Side-chain swaps in a nanobody against a Streptomyces chitin-binding protein

The target is a chitin-binding type-3 domain-containing protein from an unclassified Streptomyces.

Target sequence: MAQSDWDFAKYSVKFAGVTPPTGTPTPTPTPTPTSCKPAWNSSTAYTGGTEVSYEQHNWKAKWWTQNEVPGASTWGPWQDEGAC

Starting nanobody (VHH), numbered sequentially along the chain: QVQLVESGGGSVQAGGSLRLSCAASGSDYIIFNQGWFRQAPGKEREGVAALDLIGGSAYYADSVKGRFTVSLDNAKNTVYLQMNSLKPEDTALYYCAAYMRRKYSSSPGGAKWYWGQGTQVTVSA

Predicted starting complex, target first:
Amino acid sequence: MAQSDWDFAKYSVKFAGVTPPTGTPTPTPTPTPTSCKPAWNSSTAYTGGTEVSYEQHNWKAKWWTQNEVPGASTWGPWQDEGAC
Amino acid sequence: QVQLVESGGGSVQAGGSLRLSCAASGSDYIIFNQGWFRQAPGKEREGVAALDLIGGSAYYADSVKGRFTVSLDNAKNTVYLQMNSLKPEDTALYYCAAYMRRKYSSSPGGAKWYWGQGTQVTVSA
Repeated sequence: MAQSDWDFAKYSVKFAGVTPPTGTPTPTPTPTPTSCKPAWNSSTAYTGGTEVSYEQHNWKAKWWTQNEVPGASTWGPWQDEGAC
Repeated sequence: QVQLVESGGGSVQAGGSLRLSCAASGSDYIIFNQGWFRQAPGKEREGVAALDLIGGSAYYADSVKGRFTVSLDNAKNTVYLQMNSLKPEDTALYYCAAYMRRKYSSSPGGAKWYWGQGTQVTVSA
């Protein structure tokens, strides 16, 4: 099945790879504010590496994207970077 | 009229290497992204590696970072996936995909994803 539009609306569970903290346990730090990046705009084209905010999260483009809602699919162009 | 032609799949022992090729053919298109997705039996399709051909960056899934490299031969309009240190978990049907639109239109349509037929990669323990 080649050369046709595919519906990739399937969702995958994201794996959050974390590096264990090193060193002595630290008290809960005063939060460093994570500012929300500029809001996602459906008309704007973004290149890979660009960060936007959408629905209180920052998102990083995996590759070129335009008019693709962050979080609409797990295989899609936007990598969730966490709450802001 | 757009064709994505994959090659380079096959069987290899764990620790081995393969190089996949994806040639895009067709006239009057602009390609924004070209890369590789895979689907193993019982798993959902996942993005493996892709080039942003406008911005110049590369994306890699965490599971392949350091082992796979995506690259472009601009003269041949061909994207490669070099797969090193292959593991049995890399066994899957690998699809080339490209996000592209027509280049010369008075009212250009939006870009969409085009997919190849897939090429099988099998990694034996």

Every structure and binding outcome below comes from a computed prediction of the interface, and none is measured.

The first variant carries Y59I in CDR2 of the binder, where Tyr59 lies against target Lys62 and Trp63. Compared with the starting design, which is the initial template, the swap is predicted to be strongly deleterious. The nanobody can no longer be placed reliably on the target. A short, branched side chain probably cannot cover the surface that the flat ring does.

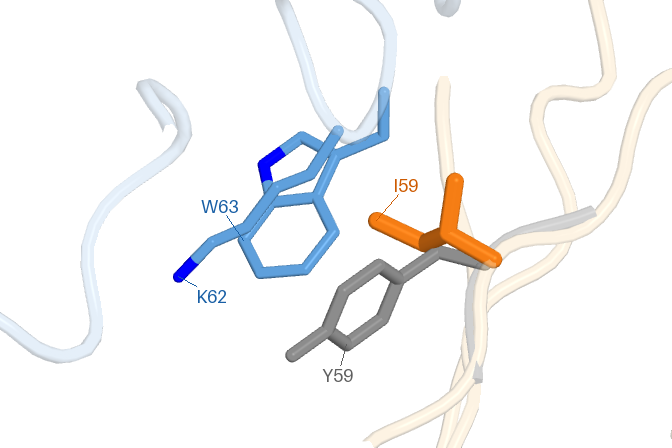
Y59I laid onto the template's pose beside target Lys62 and Trp63, with the old side chain in gray, the new one in orange and target residues in blue. Here and below, any dashes link polar atoms that lie close in one sampled model; the description keeps to bonds found in a majority of the models.

Y59L replaces the same tyrosine, the partner of target Lys62 and Trp63, with leucine. This too is predicted to be strongly deleterious, and no dependable binding mode emerges. The shared result for two aliphatic shapes suggests that hydrophobicity alone is insufficient here.

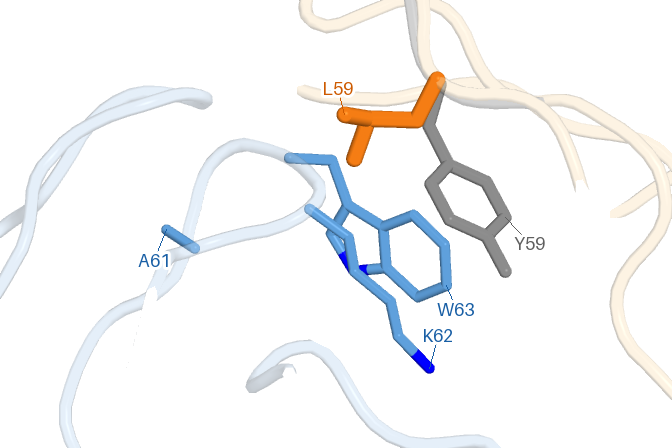
Y59L laid onto the template's pose, with target Ala61, Lys62 and Trp63.

D52I alters CDR2 Asp52, which contacts target Thr47, Trp63 and Trp64 and hydrogen-bonds to the backbone of target Gly48. The predicted effect is strongly deleterious, leaving the arrangement of the complex uncertain. Isoleucine has no side-chain acceptor for a backbone NH, so the swap likely removes a polar anchor.

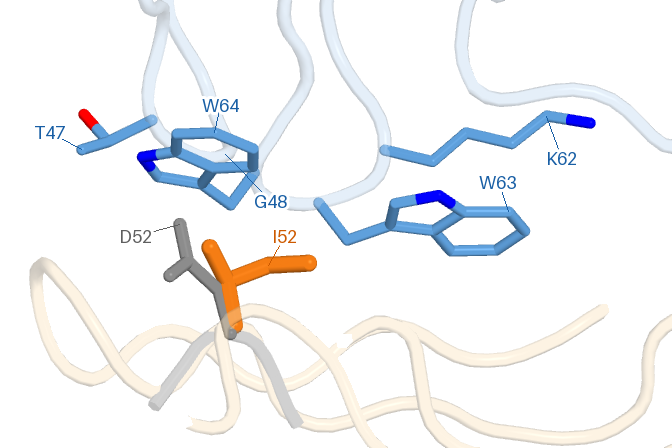
D52I laid onto the template's pose, among target Thr47, Gly48, Lys62, Trp63 and Trp64.

A50I enlarges CDR2 Ala50, whose methyl group rests on target Trp63. The swap is predicted to be beneficial. Ile50 meets the same tryptophan in a shifted pose, in which binder Glu44 and Tyr99 hydrogen-bond to target Thr74 and Glu68, respectively. The gain may owe as much to this repositioning as to fuller packing on the indole. The variant becomes the template.

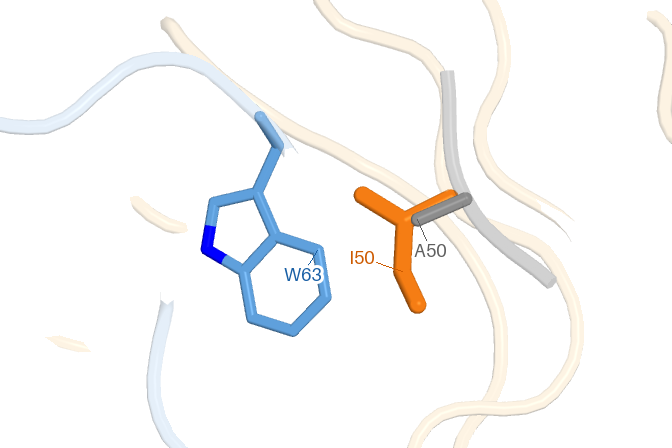
A50I beside target Trp63.

Y59F removes the hydroxyl from binder Tyr59, which still lies against target Lys62 and Trp63. The change is predicted to be neutral. Phe59 keeps both contacts, and as the pose adjusts, binder Asp52 gains a hydrogen bond to the backbone of target Trp64. Together with the aliphatic swaps, this points to the aromatic ring as the useful part of the residue. The template retains tyrosine.

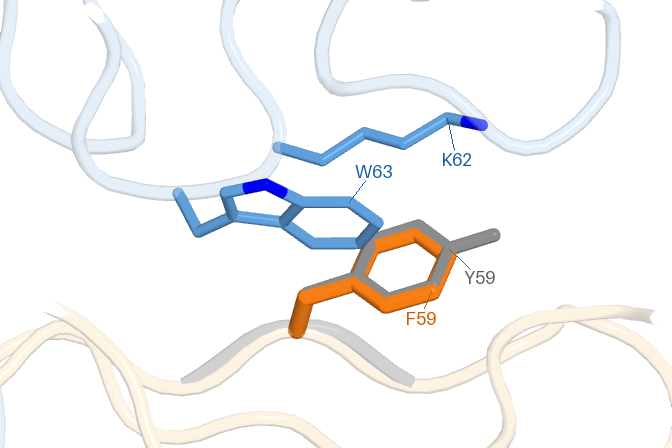
Y59F with target Lys62 and Trp63, the template laid onto the variant's pose.

A58P places proline at CDR2 Ala58, which has no persistent contact with the target. It is predicted to be deleterious. Pro58 has no such contact either, but the binder moves: its Asp52 gains the bond to the target Trp64 backbone, while its Glu44 loses the bond to target Thr74. Proline restricts the backbone and lacks an amide hydrogen, so it may act indirectly by distorting the segment that carries Tyr59.

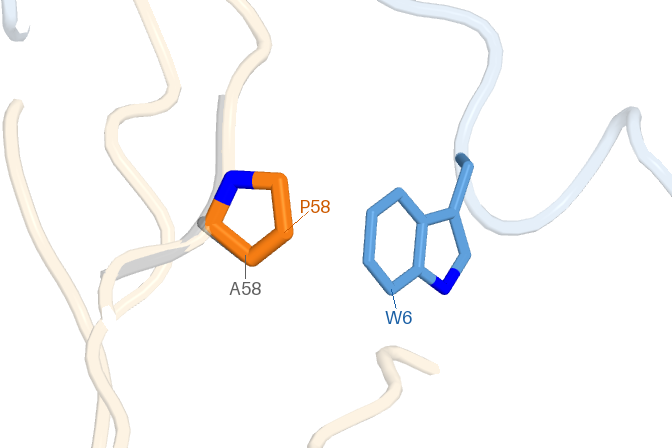
A58P with target Trp6, the template laid onto the variant's pose.

Y99H changes CDR3 Tyr99, which sits against target Trp64 and hydrogen-bonds to target Glu68. The prediction is that this swap is beneficial. His99 keeps the tryptophan contact and gives up the hydrogen bond. In the altered pose, binder Asp52 bonds to the backbone of target Trp64 and binder Ile54 reaches target Thr47. The smaller ring plausibly lets CDR2 settle more closely, although the Asp52 bond alone is an unlikely explanation, since it also appears with Y59F and A58P. The template now carries A50I/Y99H.

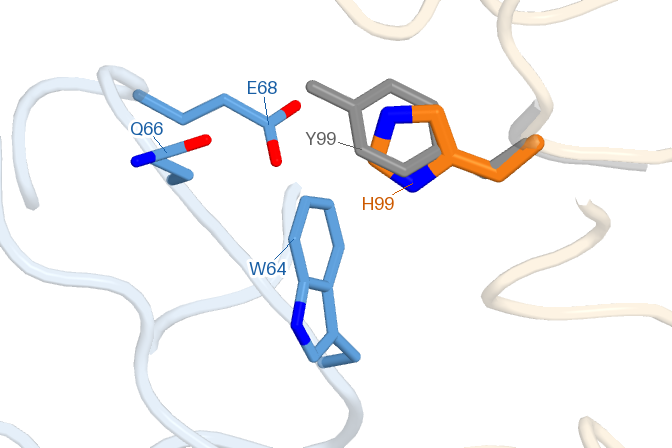
Y99H near target Trp64, Gln66 and Glu68.

I50F puts an aromatic ring in place of binder Ile50, a contact of target Trp63. The outcome is predicted to be strongly deleterious. Phe50 still touches that tryptophan, but the pose changes and framework Glu44 parts from target Thr74. The ring is probably too bulky for the space and displaces the surrounding interface.

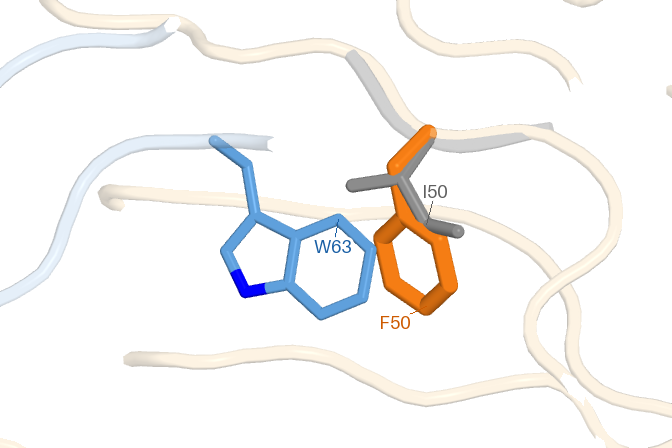
I50F with target Trp63, the template laid onto the variant's pose.

I54L exchanges CDR2 Ile54, which touches target Thr47 and Trp64, for its isomer. This variant is predicted to be deleterious. The binder shifts, and Leu54 retains only the Trp64 contact. Because size and hydrophobicity hardly change, the position of the branch seems to determine whether the side chain fits both partners.

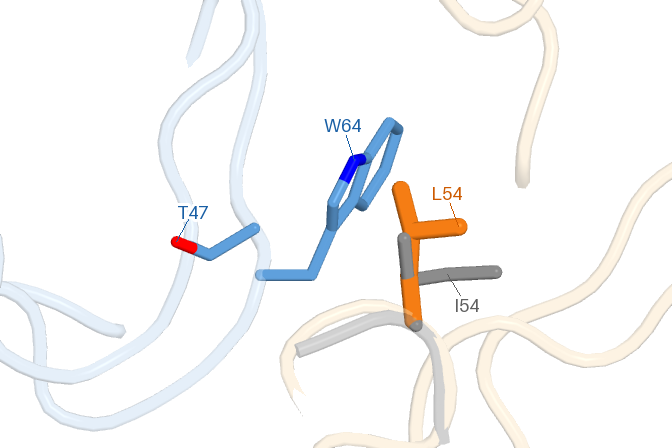
I54L with target Thr47 and Trp64, the template laid onto the variant's pose.

I50A returns binder Ile50, adjoining target Trp63, to the original alanine. The reversion is predicted to be neutral. Ala50 maintains the contact, though the pose moves and binder Ile54 leaves target Thr47. The earlier advantage of isoleucine thus appears to depend on context, and may be largely redundant once His99 is present. Ile50 stays in the template.

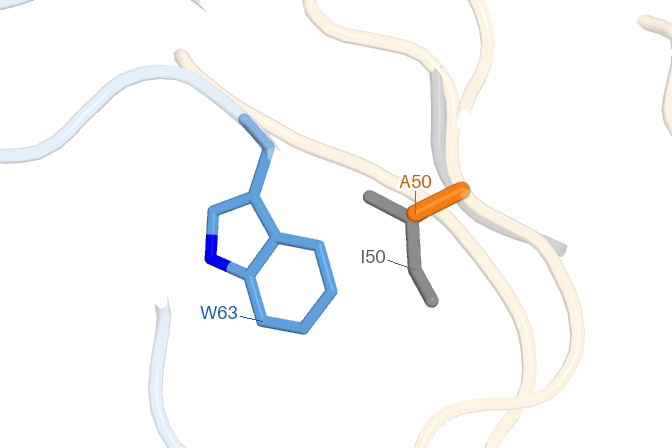
I50A beside target Trp63.

W113I replaces CDR3 Trp113, which spans target Trp63 and Trp75. A strongly deleterious effect is predicted. Ile113 makes no lasting contact with the target, and in the shifted complex binder Glu44 also separates from target Thr74. Isoleucine presumably lacks the reach and broad face that allow an indole to engage both target rings.

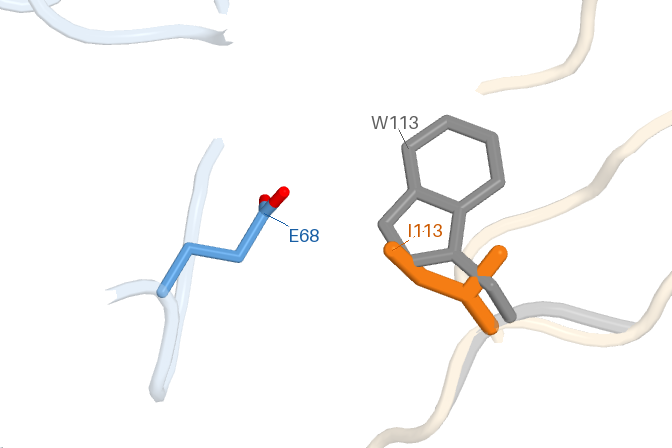
W113I with target Glu68, the template laid onto the variant's pose.

D52F introduces phenylalanine at binder Asp52, which now hydrogen-bonds to the backbone of target Gly48 and Trp64 and lies against Trp63 and Trp64. The swap is predicted to be strongly deleterious, and it yields no trustworthy model of the complex. Despite the nearby tryptophans, an added ring apparently cannot substitute for the backbone hydrogen bonds.

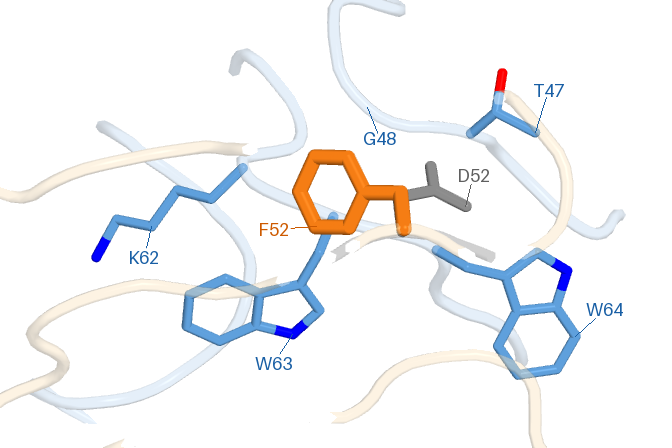
D52F laid onto the template's pose, among target Thr47, Gly48, Lys62, Trp63 and Trp64.

D52Y puts tyrosine in place of the same aspartate, next to target Gly48, Trp63 and Trp64. It is likewise predicted to be strongly deleterious, with the binding orientation unresolved. Tyrosine can form hydrogen bonds, but its hydroxyl probably lies too far out to take the place of the short carboxylate.

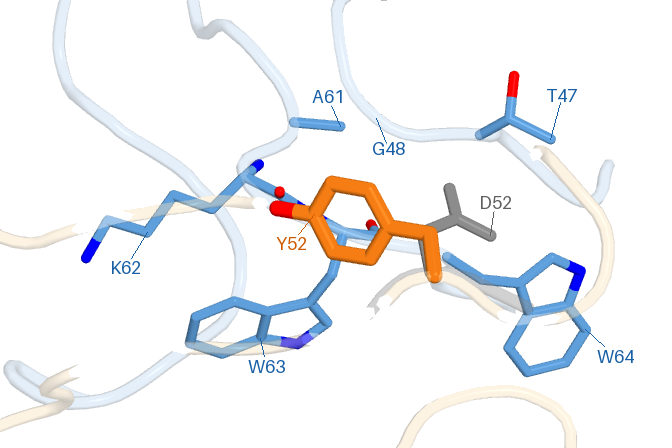
D52Y laid onto the template's pose, among target Thr47, Gly48 and Ala61 through Trp64.

D52L substitutes leucine for binder Asp52 at its contacts with target Gly48, Trp63 and Trp64. Again the swap is predicted to be strongly deleterious, and the nanobody finds no well-defined position. Leucine branches as aspartate does but is nonpolar, which supports the inference that the replacements tried here suffer from lost polar bonding as well as any crowding.

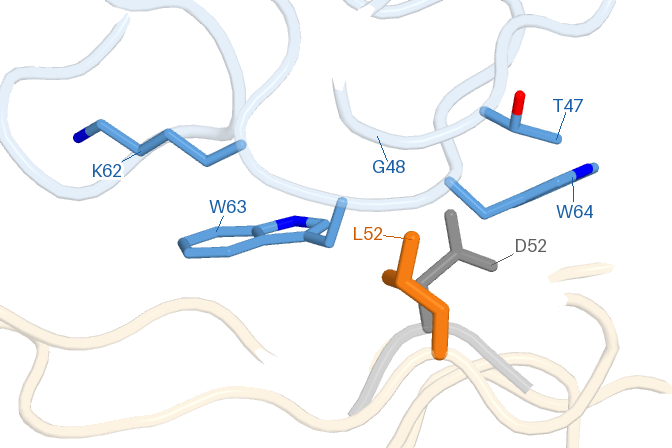
D52L laid onto the template's pose, among target Thr47, Gly48, Lys62, Trp63 and Trp64.

H99W enlarges the ring of CDR3 His99, which rests on target Trp64. This change is predicted to be strongly deleterious. Trp99 touches target Glu68 as well as Trp64, but the pose shifts. Binder Glu44 and Ile54 lose target Thr74 and Thr47, respectively, and Asp52 loses its bond to the Trp64 backbone. Both contacts gained with Y99H disappear, consistent with a large ring at position 99 pushing other parts of the binder out of place.

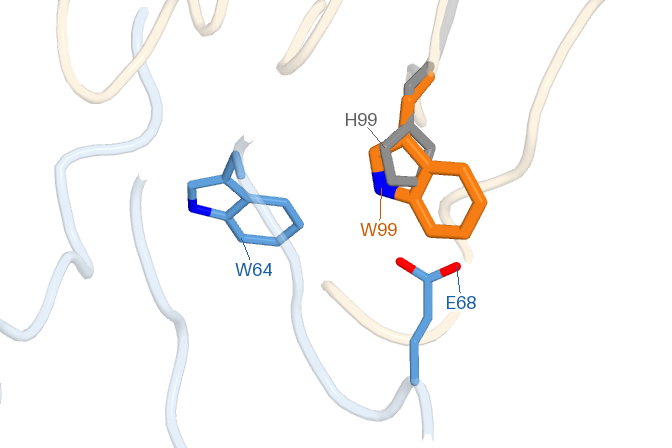
H99W with target Trp64 and Glu68, the template laid onto the variant's pose.

I50V shortens binder Ile50 by one carbon where it meets target Trp63. The result is predicted to be neutral. Val50 preserves the contact in an adjusted pose, and the template is unchanged. With His99 present, this site seems to accept alanine, valine and isoleucine about equally, while phenylalanine likely exceeds the available room.

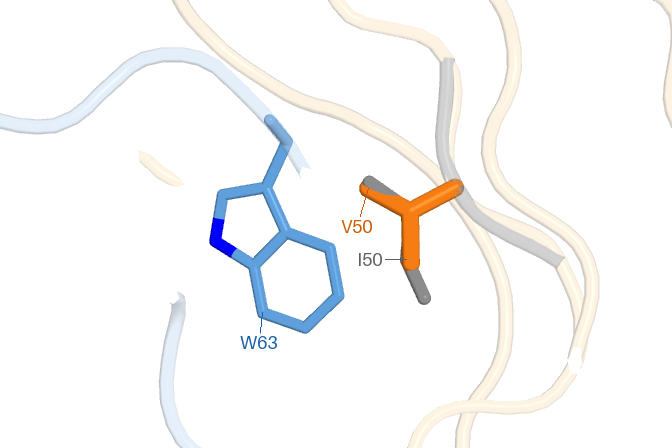
I50V with target Trp63, the template laid onto the variant's pose.

The best design overall is A50I/Y99H. Its interface is modelled with confidence, and the two swaps together are predicted to be strongly beneficial relative to the starting nanobody.

Final sequence: QVQLVESGGGSVQAGGSLRLSCAASGSDYIIFNQGWFRQAPGKEREGVAILDLIGGSAYYADSVKGRFTVSLDNAKNTVYLQMNSLKPEDTALYYCAAHMRRKYSSSPGGAKWYWGQGTQVTVSA

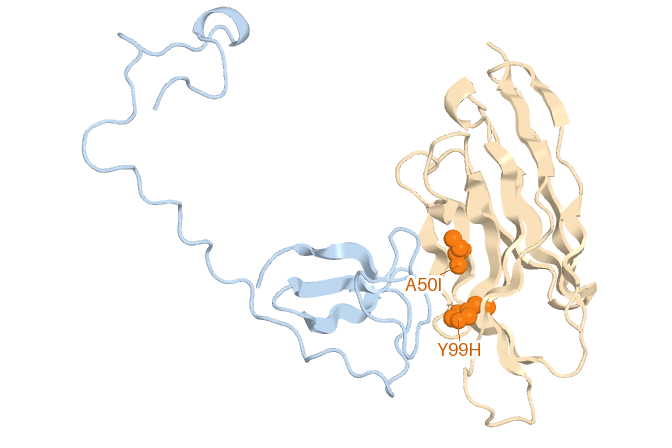
The whole final complex, with the target in pale blue, the binder in pale orange and the A50I/Y99H side chains as orange spheres.

The predictions favor a binder that encloses the target's loop tryptophans, Trp63, Trp64 and Trp75. Binder Phe37 and Trp113 each bridge Trp63 and Trp75, with binder Trp115 also against Trp75, while binder Phe32, Ile54, His99 and Ala111 gather around Trp64. Polar groups appear to position this packing: binder Asn33 bonds to the target backbone at Trp64, Asp52 to the backbone at Gly48 and Trp64, and Glu44 to target Thr74. The roles of binder positions 32, 33, 37, 44, 111 and 115 rest on modelled contacts alone, as no swap tests them.

Among the binder positions varied, the predictions favor a short hydrogen-bond acceptor, aspartate, at 52, a tyrosine or phenylalanine ring at 59, and the broad indole of tryptophan at 113. They also prefer compact histidine at 99, isoleucine over leucine at 54, and a small or medium aliphatic residue at 50. They disfavor hydrophobic or aromatic replacements for Asp52, aliphatic replacements at 59 and 113, and proline at 58. Phenylalanine at 50 and tryptophan at 99 are disfavored as well, since each keeps its local contact in the models while costing contacts elsewhere.